Q: What are the target and the starting binder?

A: The target is a winged helix-turn-helix transcriptional regulator from Streptomyces: MDTDFIRETLDLVGDKWSMLVIGALANGDARYSDLDTTIPALSRRTLTLTLKRLQRSGFVERTSYPEVAPRVEDSLTALGTSLLSAIQHLAAWSSDHHTEVRRQQDRYDRSAPHSTRRA

The starting binder is a nanobody: QVQLVETGGGLVQPGGSLKLSCAASGSISLFWRVGWYRQAPGKQRELVATMDFLGLTDSEDSVKGRFTISRDNAKNTVYLQMNSLKPEDTAVYYCNAEIRRRGLRDYWGQGTQVTVSS

The two are predicted to dock like this:
């Protein structure tokens, strides 16, 4: 098993902007301007870098259409769609278990006289 | 074209409960955001609760703790569980879906009446 790939995938899932771009592509192809409008808090520089990273890993495909006014669109690949599904399963797990996790955190915090610990 | 159909409205006494349903013609797990809005007579339509594509929810302060938005992706249905109902909750409740197709587009149901009265 490629442990570096697993770690890289987990880092990607933890990236807010990658998640939002993947979600914005969930229901169809998009032009750059569509993504910029859908995620207004995301700067154009960060959107460009995020799209390049997703393309490099094979989650996003960019397609150029040779028209009089050239059109470039981004879409999820089959691999990207599979990743979105995995992300949504993790989010559902968090929603289902958040109360118990918060209860355990509170219990730990109340019983820890010294809060210094290693991660 | 996405169709949204609300059911579950009705007349209920103060303190009572209702559960609204919104059946969608598309895969709700792919929608950017789904939500419930309400409009009382003579008032503007106001947001009640939303849920994004990750299942993260948000709700208007006046309904927090009383109303819960949820969904069933297998049934393509969005729900609003309404507890501890008050007369001021009386309104037409609308299901909303935001779907990104060439731009973010809103789709609306026809609405279902909720009346809270003695």

Q: Where do they meet?

A: On a mostly helical surface of the target, including L20, G23, A24, T38, L84 and A91, beside a loop running from N27 to R31. All three nanobody CDRs take part. Numbering is sequential along each chain, with no antibody scheme. Every structure and binding change here is computed, not measured. Each step is compared with the parent sequence, the best design so far.

Q: In which direction does S29A/L30I/I99P/R101P push predicted binding?

A: Sharply downward, and no reliable pose emerges. In the parent, binder S29 hydrogen-bonds with target Q88 through backbone, and I99 rests against target N27. The prolines may distort CDR3, but no substitution is isolated.

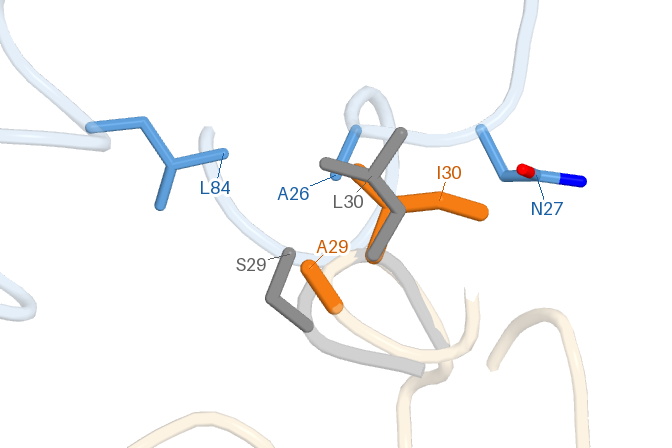
L30I and S29A laid onto the parent's pose near target A26, N27 and L84, with old side chains gray, new ones orange and target residues blue. In every panel, a dashed line is a polar contact in that particular model; a bond that most other predictions lack is treated as absent in the text.

Q: Does R100H/R102G sacrifice binding strength?

A: No, predicted strength is about preserved, and the parent stays. Histidine keeps arginine's packing with target A24 and T38 but loses its hydrogen bonds to the backbone of A24, G28 and D29. Glycine removes a positive charge near target R31, which may compensate.

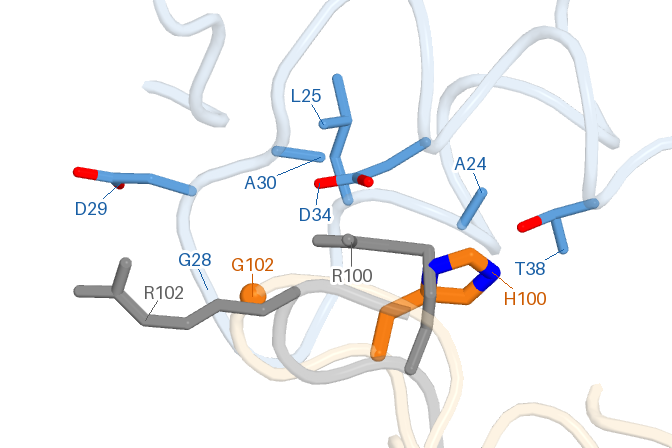
R100H and R102G with target A24, G28, D29, D34 and T38.

Q: True or false: L30M/L54I/R100W/G103K strengthens binding.

A: False; predicted binding gets much weaker, without a dependable pose. Tryptophan may be too bulky for R100's place beside target A24, though the substitutions next to target A91 and D34 could also contribute.

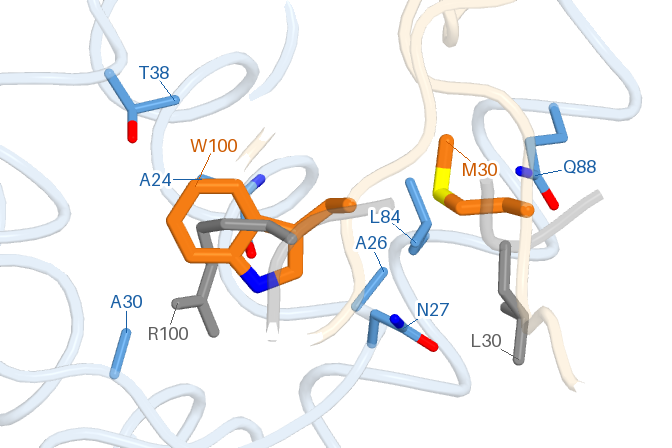
R100W and L30M with target A24, A26, N27, T38 and L84.

Q: Consider L30D/L54I/I99V/G103D. Does it raise, lower or preserve binding?

A: It lowers predicted binding greatly, leaving the pose uncertain. Binder G103 skims target D34, so an aspartate there could be repelled. L54I, beside target A91, recurs from the previous step, but neither result separates its effect.

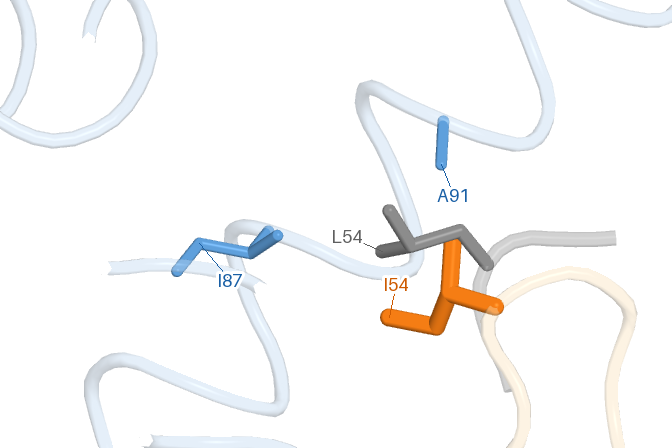
L54I with target I87 and A91.

Q: Is R100E/R102K expected to increase affinity?

A: No; a large decrease is expected, with no convincing complex. Binder R100 donates hydrogen bonds to the target's backbone. Glutamate cannot, and its negative charge would plausibly be unwelcome near backbone oxygens and target D29.

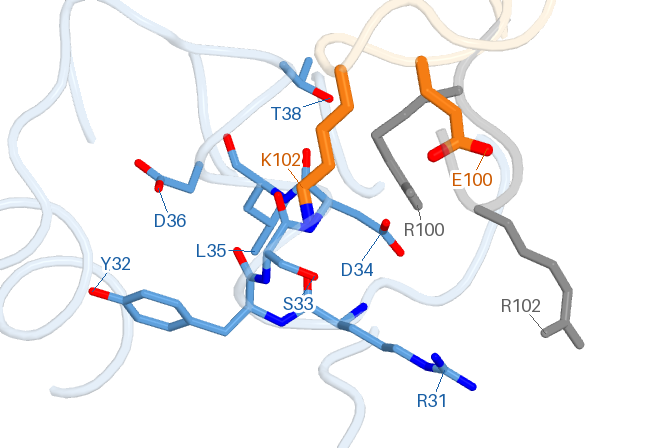
R100E and R102K laid onto the parent's pose near target R31, D34 and T38.

Q: Which way does I99V/R100V move predicted binding?

A: Upward, so this becomes the parent sequence. V99 still lies against target N27. V100 keeps contact with target A24 while giving up arginine's hydrogen bonds, and binder G103 gains a backbone hydrogen bond with target D34. Smaller side chains may let CDR3 settle more comfortably.

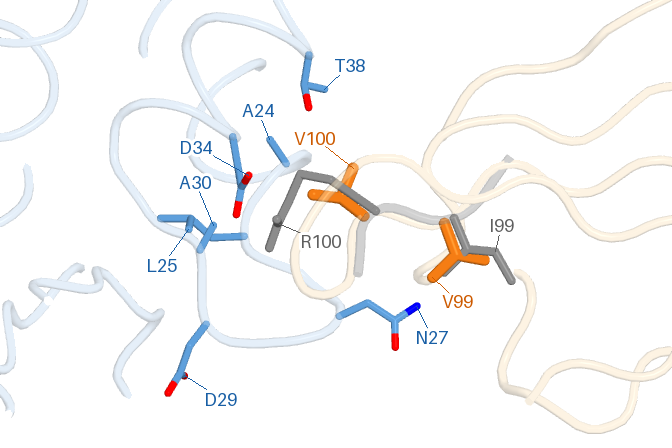
R100V and I99V with target A24, N27, D29, D34 and T38.

Q: Does F53W/L54M give up binding strength?

A: Yes, the prediction is weaker. Binder F53 nestles against target L20, G23 and L84. Tryptophan reaches M19, I87 and Q88 but leaves L20, as does binder W32, while M54 still meets target A91. The larger ring may disturb how the binder's aromatic pair sits.

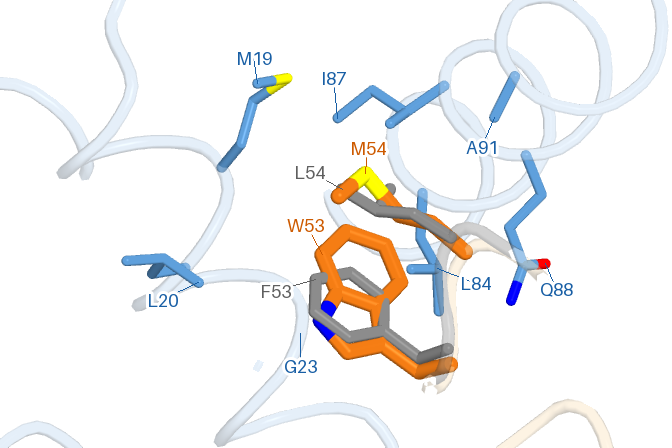
F53W and L54M with target M19, L20, G23, L84, I87 and A91.

Q: True or false: V99D/R101S improves binding.

A: False; it is predicted to be far weaker, and the binder finds no clear placement. Binder V99 leans on target N27, which R101 only grazes. Burying a charge in place of valine could be costly, although losing arginine may also matter.

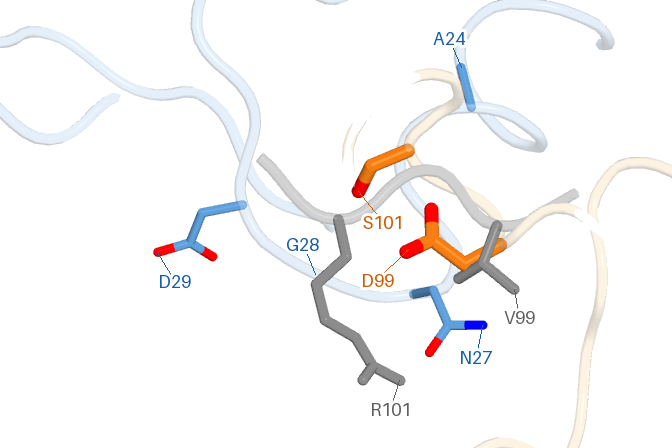
R101S and V99D laid onto the parent's pose near target A24, N27, G28 and D29.

Q: Consider L56S/V100G. Is binding raised, lowered or preserved?

A: Lowered, in the prediction. Binder position 56 has no lasting target contact either way. Glycine trades valine's packing against target A24 for a backbone hydrogen bond with G28, while binder R101 and L104 settle against target N27 and T38. These gains apparently do not replace a side chain at 100.

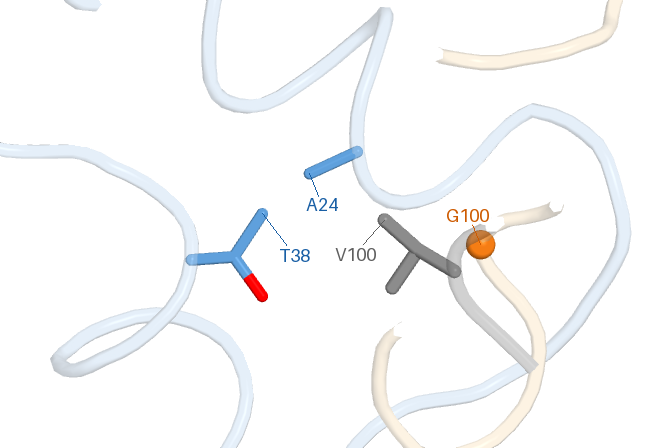
V100G with target A24 and T38.

Q: Should we expect higher affinity from F53L/V100Y/R101K/R102K?

A: No; a steep drop is expected, with no trustworthy pose. Leucine removes the ring lying over target L20, G23 and L84, while tyrosine adds bulk beside target A24. Either could disrupt the fit, and the lysines' effects are unresolved.

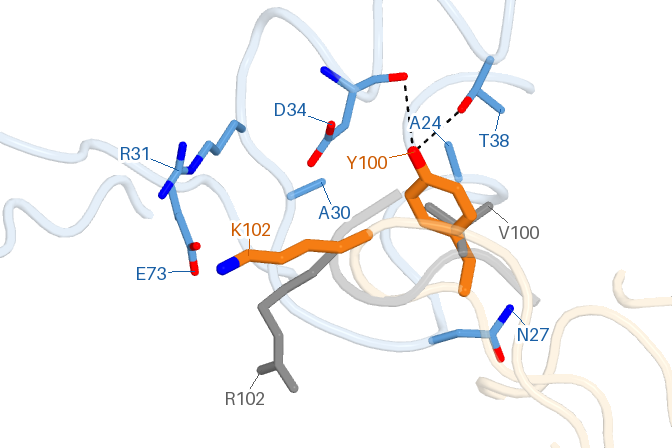
V100Y and R102K with target A24, R31, D34, T38 and E73.

Q: In which direction does V99I/V100L/R101N/R105Q push predicted binding?

A: Strongly downward. Locally things look reasonable: I99 and N101 touch target N27, and L100 adds target T38 to its A24 contact. Elsewhere, binder L54 leaves target A91 and G103 loses its hydrogen bond with D34. The new CDR3 may shift the whole binder.

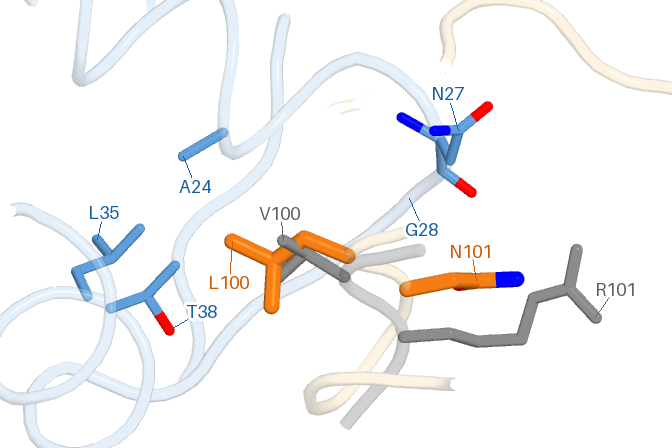
V100L and R101N with target A24, N27, G28 and T38.

Q: Does F31P/W32Y/L54E/V99L sacrifice binding strength?

A: Yes, heavily according to the prediction, and the pose is unresolved. Binder W32 spans target L20, G23, A24, T38 and I39, a largely nonpolar patch that tyrosine would probably cover less well. The neighboring proline and a charge beside target A91 are also suspects.

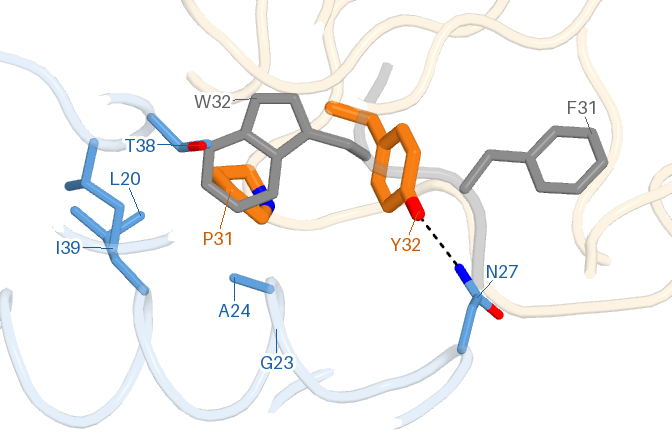
W32Y and F31P with target L20, G23, A24, N27, T38 and I39.

Q: True or false: F31S/V100L/R101N/R105Q strengthens binding.

A: False; modelled binding is much weaker, with no settled pose. Binder F31 only brushes target N27. The other substitutions already accompanied a large predicted loss, so F31S need not be the cause.

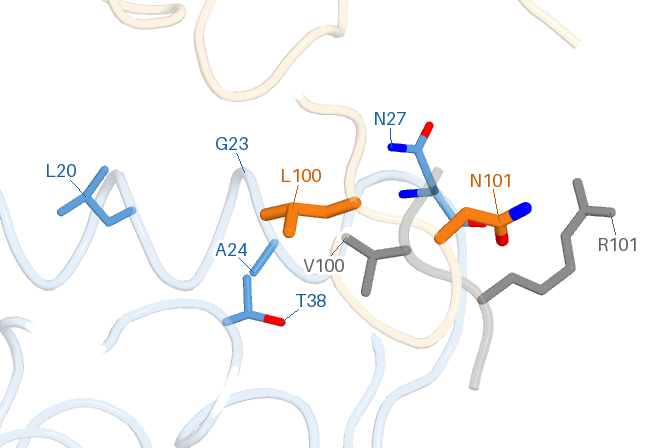
V100L and R101N with target L20, G23, A24, N27 and T38.

Q: Consider L30K/D106N. Does it raise, lower or preserve binding?

A: It raises predicted binding, and both substitutions carry forward. In this parent, binder L30 touches target A26 and has a backbone hydrogen bond with N27. Lysine loses that bond but lays its long chain against both residues. Position 106 stays clear of the target, so any benefit there would be indirect, perhaps through reduced negative charge.

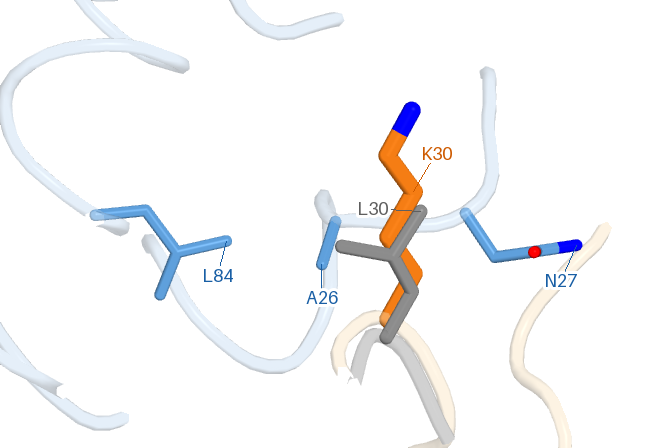
L30K with target A26, N27 and L84.

Q: Is F31T/F53Y expected to increase affinity?

A: No; a large decrease is expected. Threonine loses F31's faint contact with target N27. Tyrosine still meets target G23 and L84, but exchanges packing with L20 for hydrogen bonds to the backbone of M19 and L20. A buried hydroxyl may suit this greasy patch poorly, or F31 may help shape CDR1.

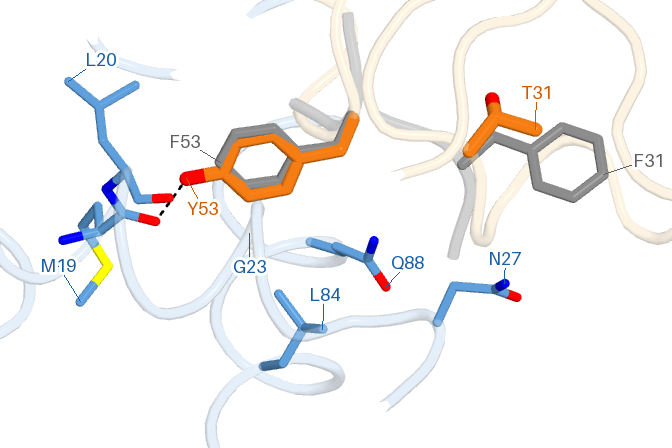
F53Y and F31T with target M19, L20, G23, N27, L84 and Q88.

Q: Where does V34M/L56S/V100Q/R105H take predicted binding?

A: Upward, making this the parent sequence. Glutamine keeps the contacts that valine has by now with target A24 and T38, and adds hydrogen bonds to the backbone of A24, G28 and D29. Binder R102 gains a salt bridge with target D29, R101 meets G28, and L54 reaches M19. Only Q100 among the substituted residues steadily touches the target, making it the likeliest contributor, though it is not isolated.

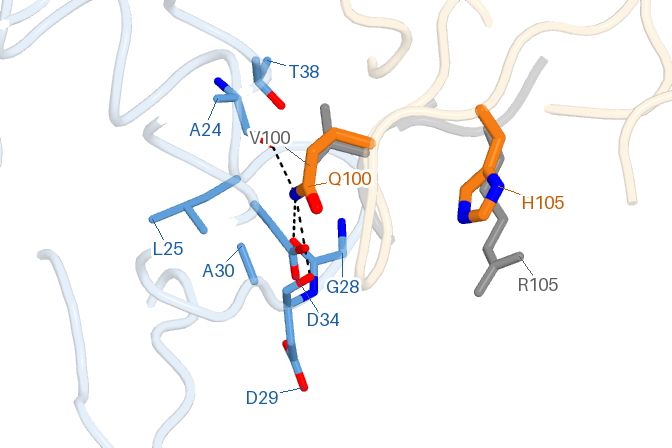
V100Q and R105H with target A24, G28, D29, D34 and T38.

Q: Does K30L/Q100R cost binding strength?

A: Yes, a great deal is predicted to go, along with a well-defined pose. It replaces lysine against target A26 and N27, and glutamine against the target's loop backbone. Yet both incoming residues are present in the starting design, which does dock. Their effect seems to depend on the surrounding sequence, and the contacts do not explain how.

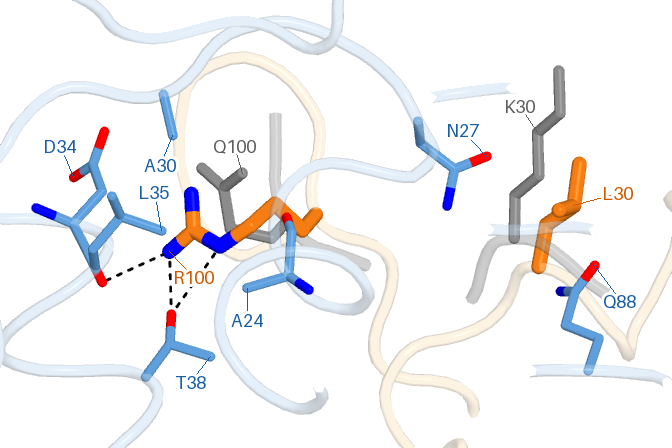
Q100R and K30L with target A24, N27, A30, D34 and T38.

Q: True or false: K30H/L54M strengthens binding.

A: False; predicted binding is essentially unchanged, so the parent stays. Histidine keeps contact with target A26 and N27 and hydrogen-bonds to A26's backbone. Methionine retains target A91, swapping M19 for I87. Binder R102 gains packing with target D29 while Q100 and L104 lose it with T38, so the changes may cancel.

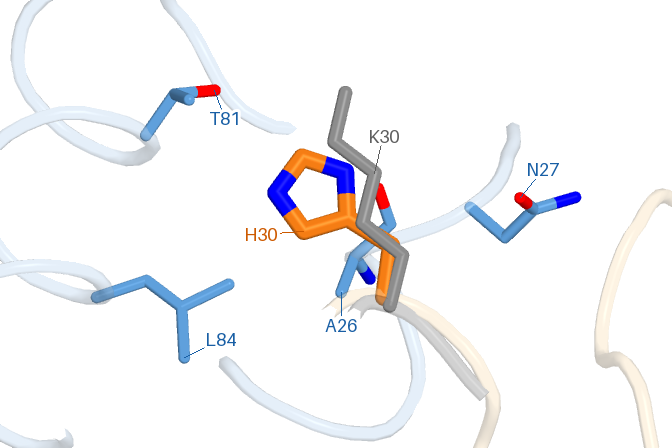
K30H with target A26, N27, T81 and L84.

Q: Consider F31W/F53G/R102I/G103F. Is binding raised, lowered or preserved?

A: Greatly lowered in the prediction, with no credible pose. Glycine strips away binder F53's ring, isoleucine cannot make R102's salt bridges with target D29 and E73, and phenylalanine may crowd G103's place beside target D34. Any of these could account for it.

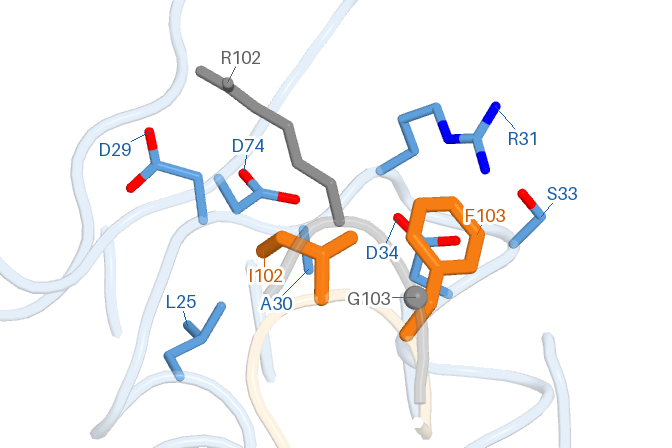
R102I and G103F laid onto the parent's pose near target D29, A30, R31 and D34.

Q: Which design is best overall?

A: The one carrying L30K/V34M/L56S/I99V/R100Q/R105H/D106N, with a confidently modelled interface and far better predicted binding than the start: QVQLVETGGGLVQPGGSLKLSCAASGSISKFWRMGWYRQAPGKQRELVATMDFLGSTDSEDSVKGRFTISRDNAKNTVYLQMNSLKPEDTAVYYCNAEVQRRGLHNYWGQGTQVTVSS

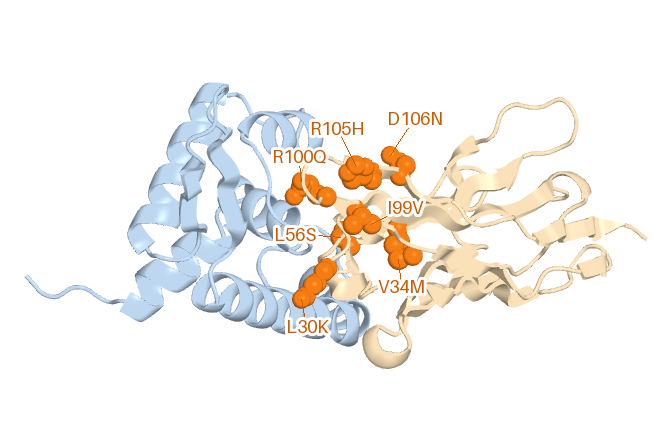
The final complex, with the target pale blue, the binder pale orange and side chains differing from the start as orange spheres.

Q: What does this target want from a binder?

A: The predictions favor a nonpolar core: binder W32 over target L20, G23, A24, T38 and I39, F53 against M19, L20, G23 and L84, and leucine or perhaps methionine at 54 beside A91. Backbone hydrogen bonds link binder S29 and F53 to target Q88. At the edge, lysine or histidine at binder position 30 suits target A26 and N27.

In CDR3, they favor compact valine at 99 against target N27, and glutamine at 100, which both packs against A24 and hydrogen-bonds to the target's backbone. Binder R102 pairs with target D29 and E73 despite nearby R71, G103 lies close to D34, and L104 meets T38.

They disfavor variants that replace binder F31, W32, F53 or R101, put acidic residues or prolines in positions 99 to 103, place leucine, tyrosine or tryptophan at 100, or enlarge G103. Since substitutions always come in groups, these warnings apply most firmly to the combinations. Extra contacts alone are a poor guide, because several variants gain some and are still predicted to bind more weakly.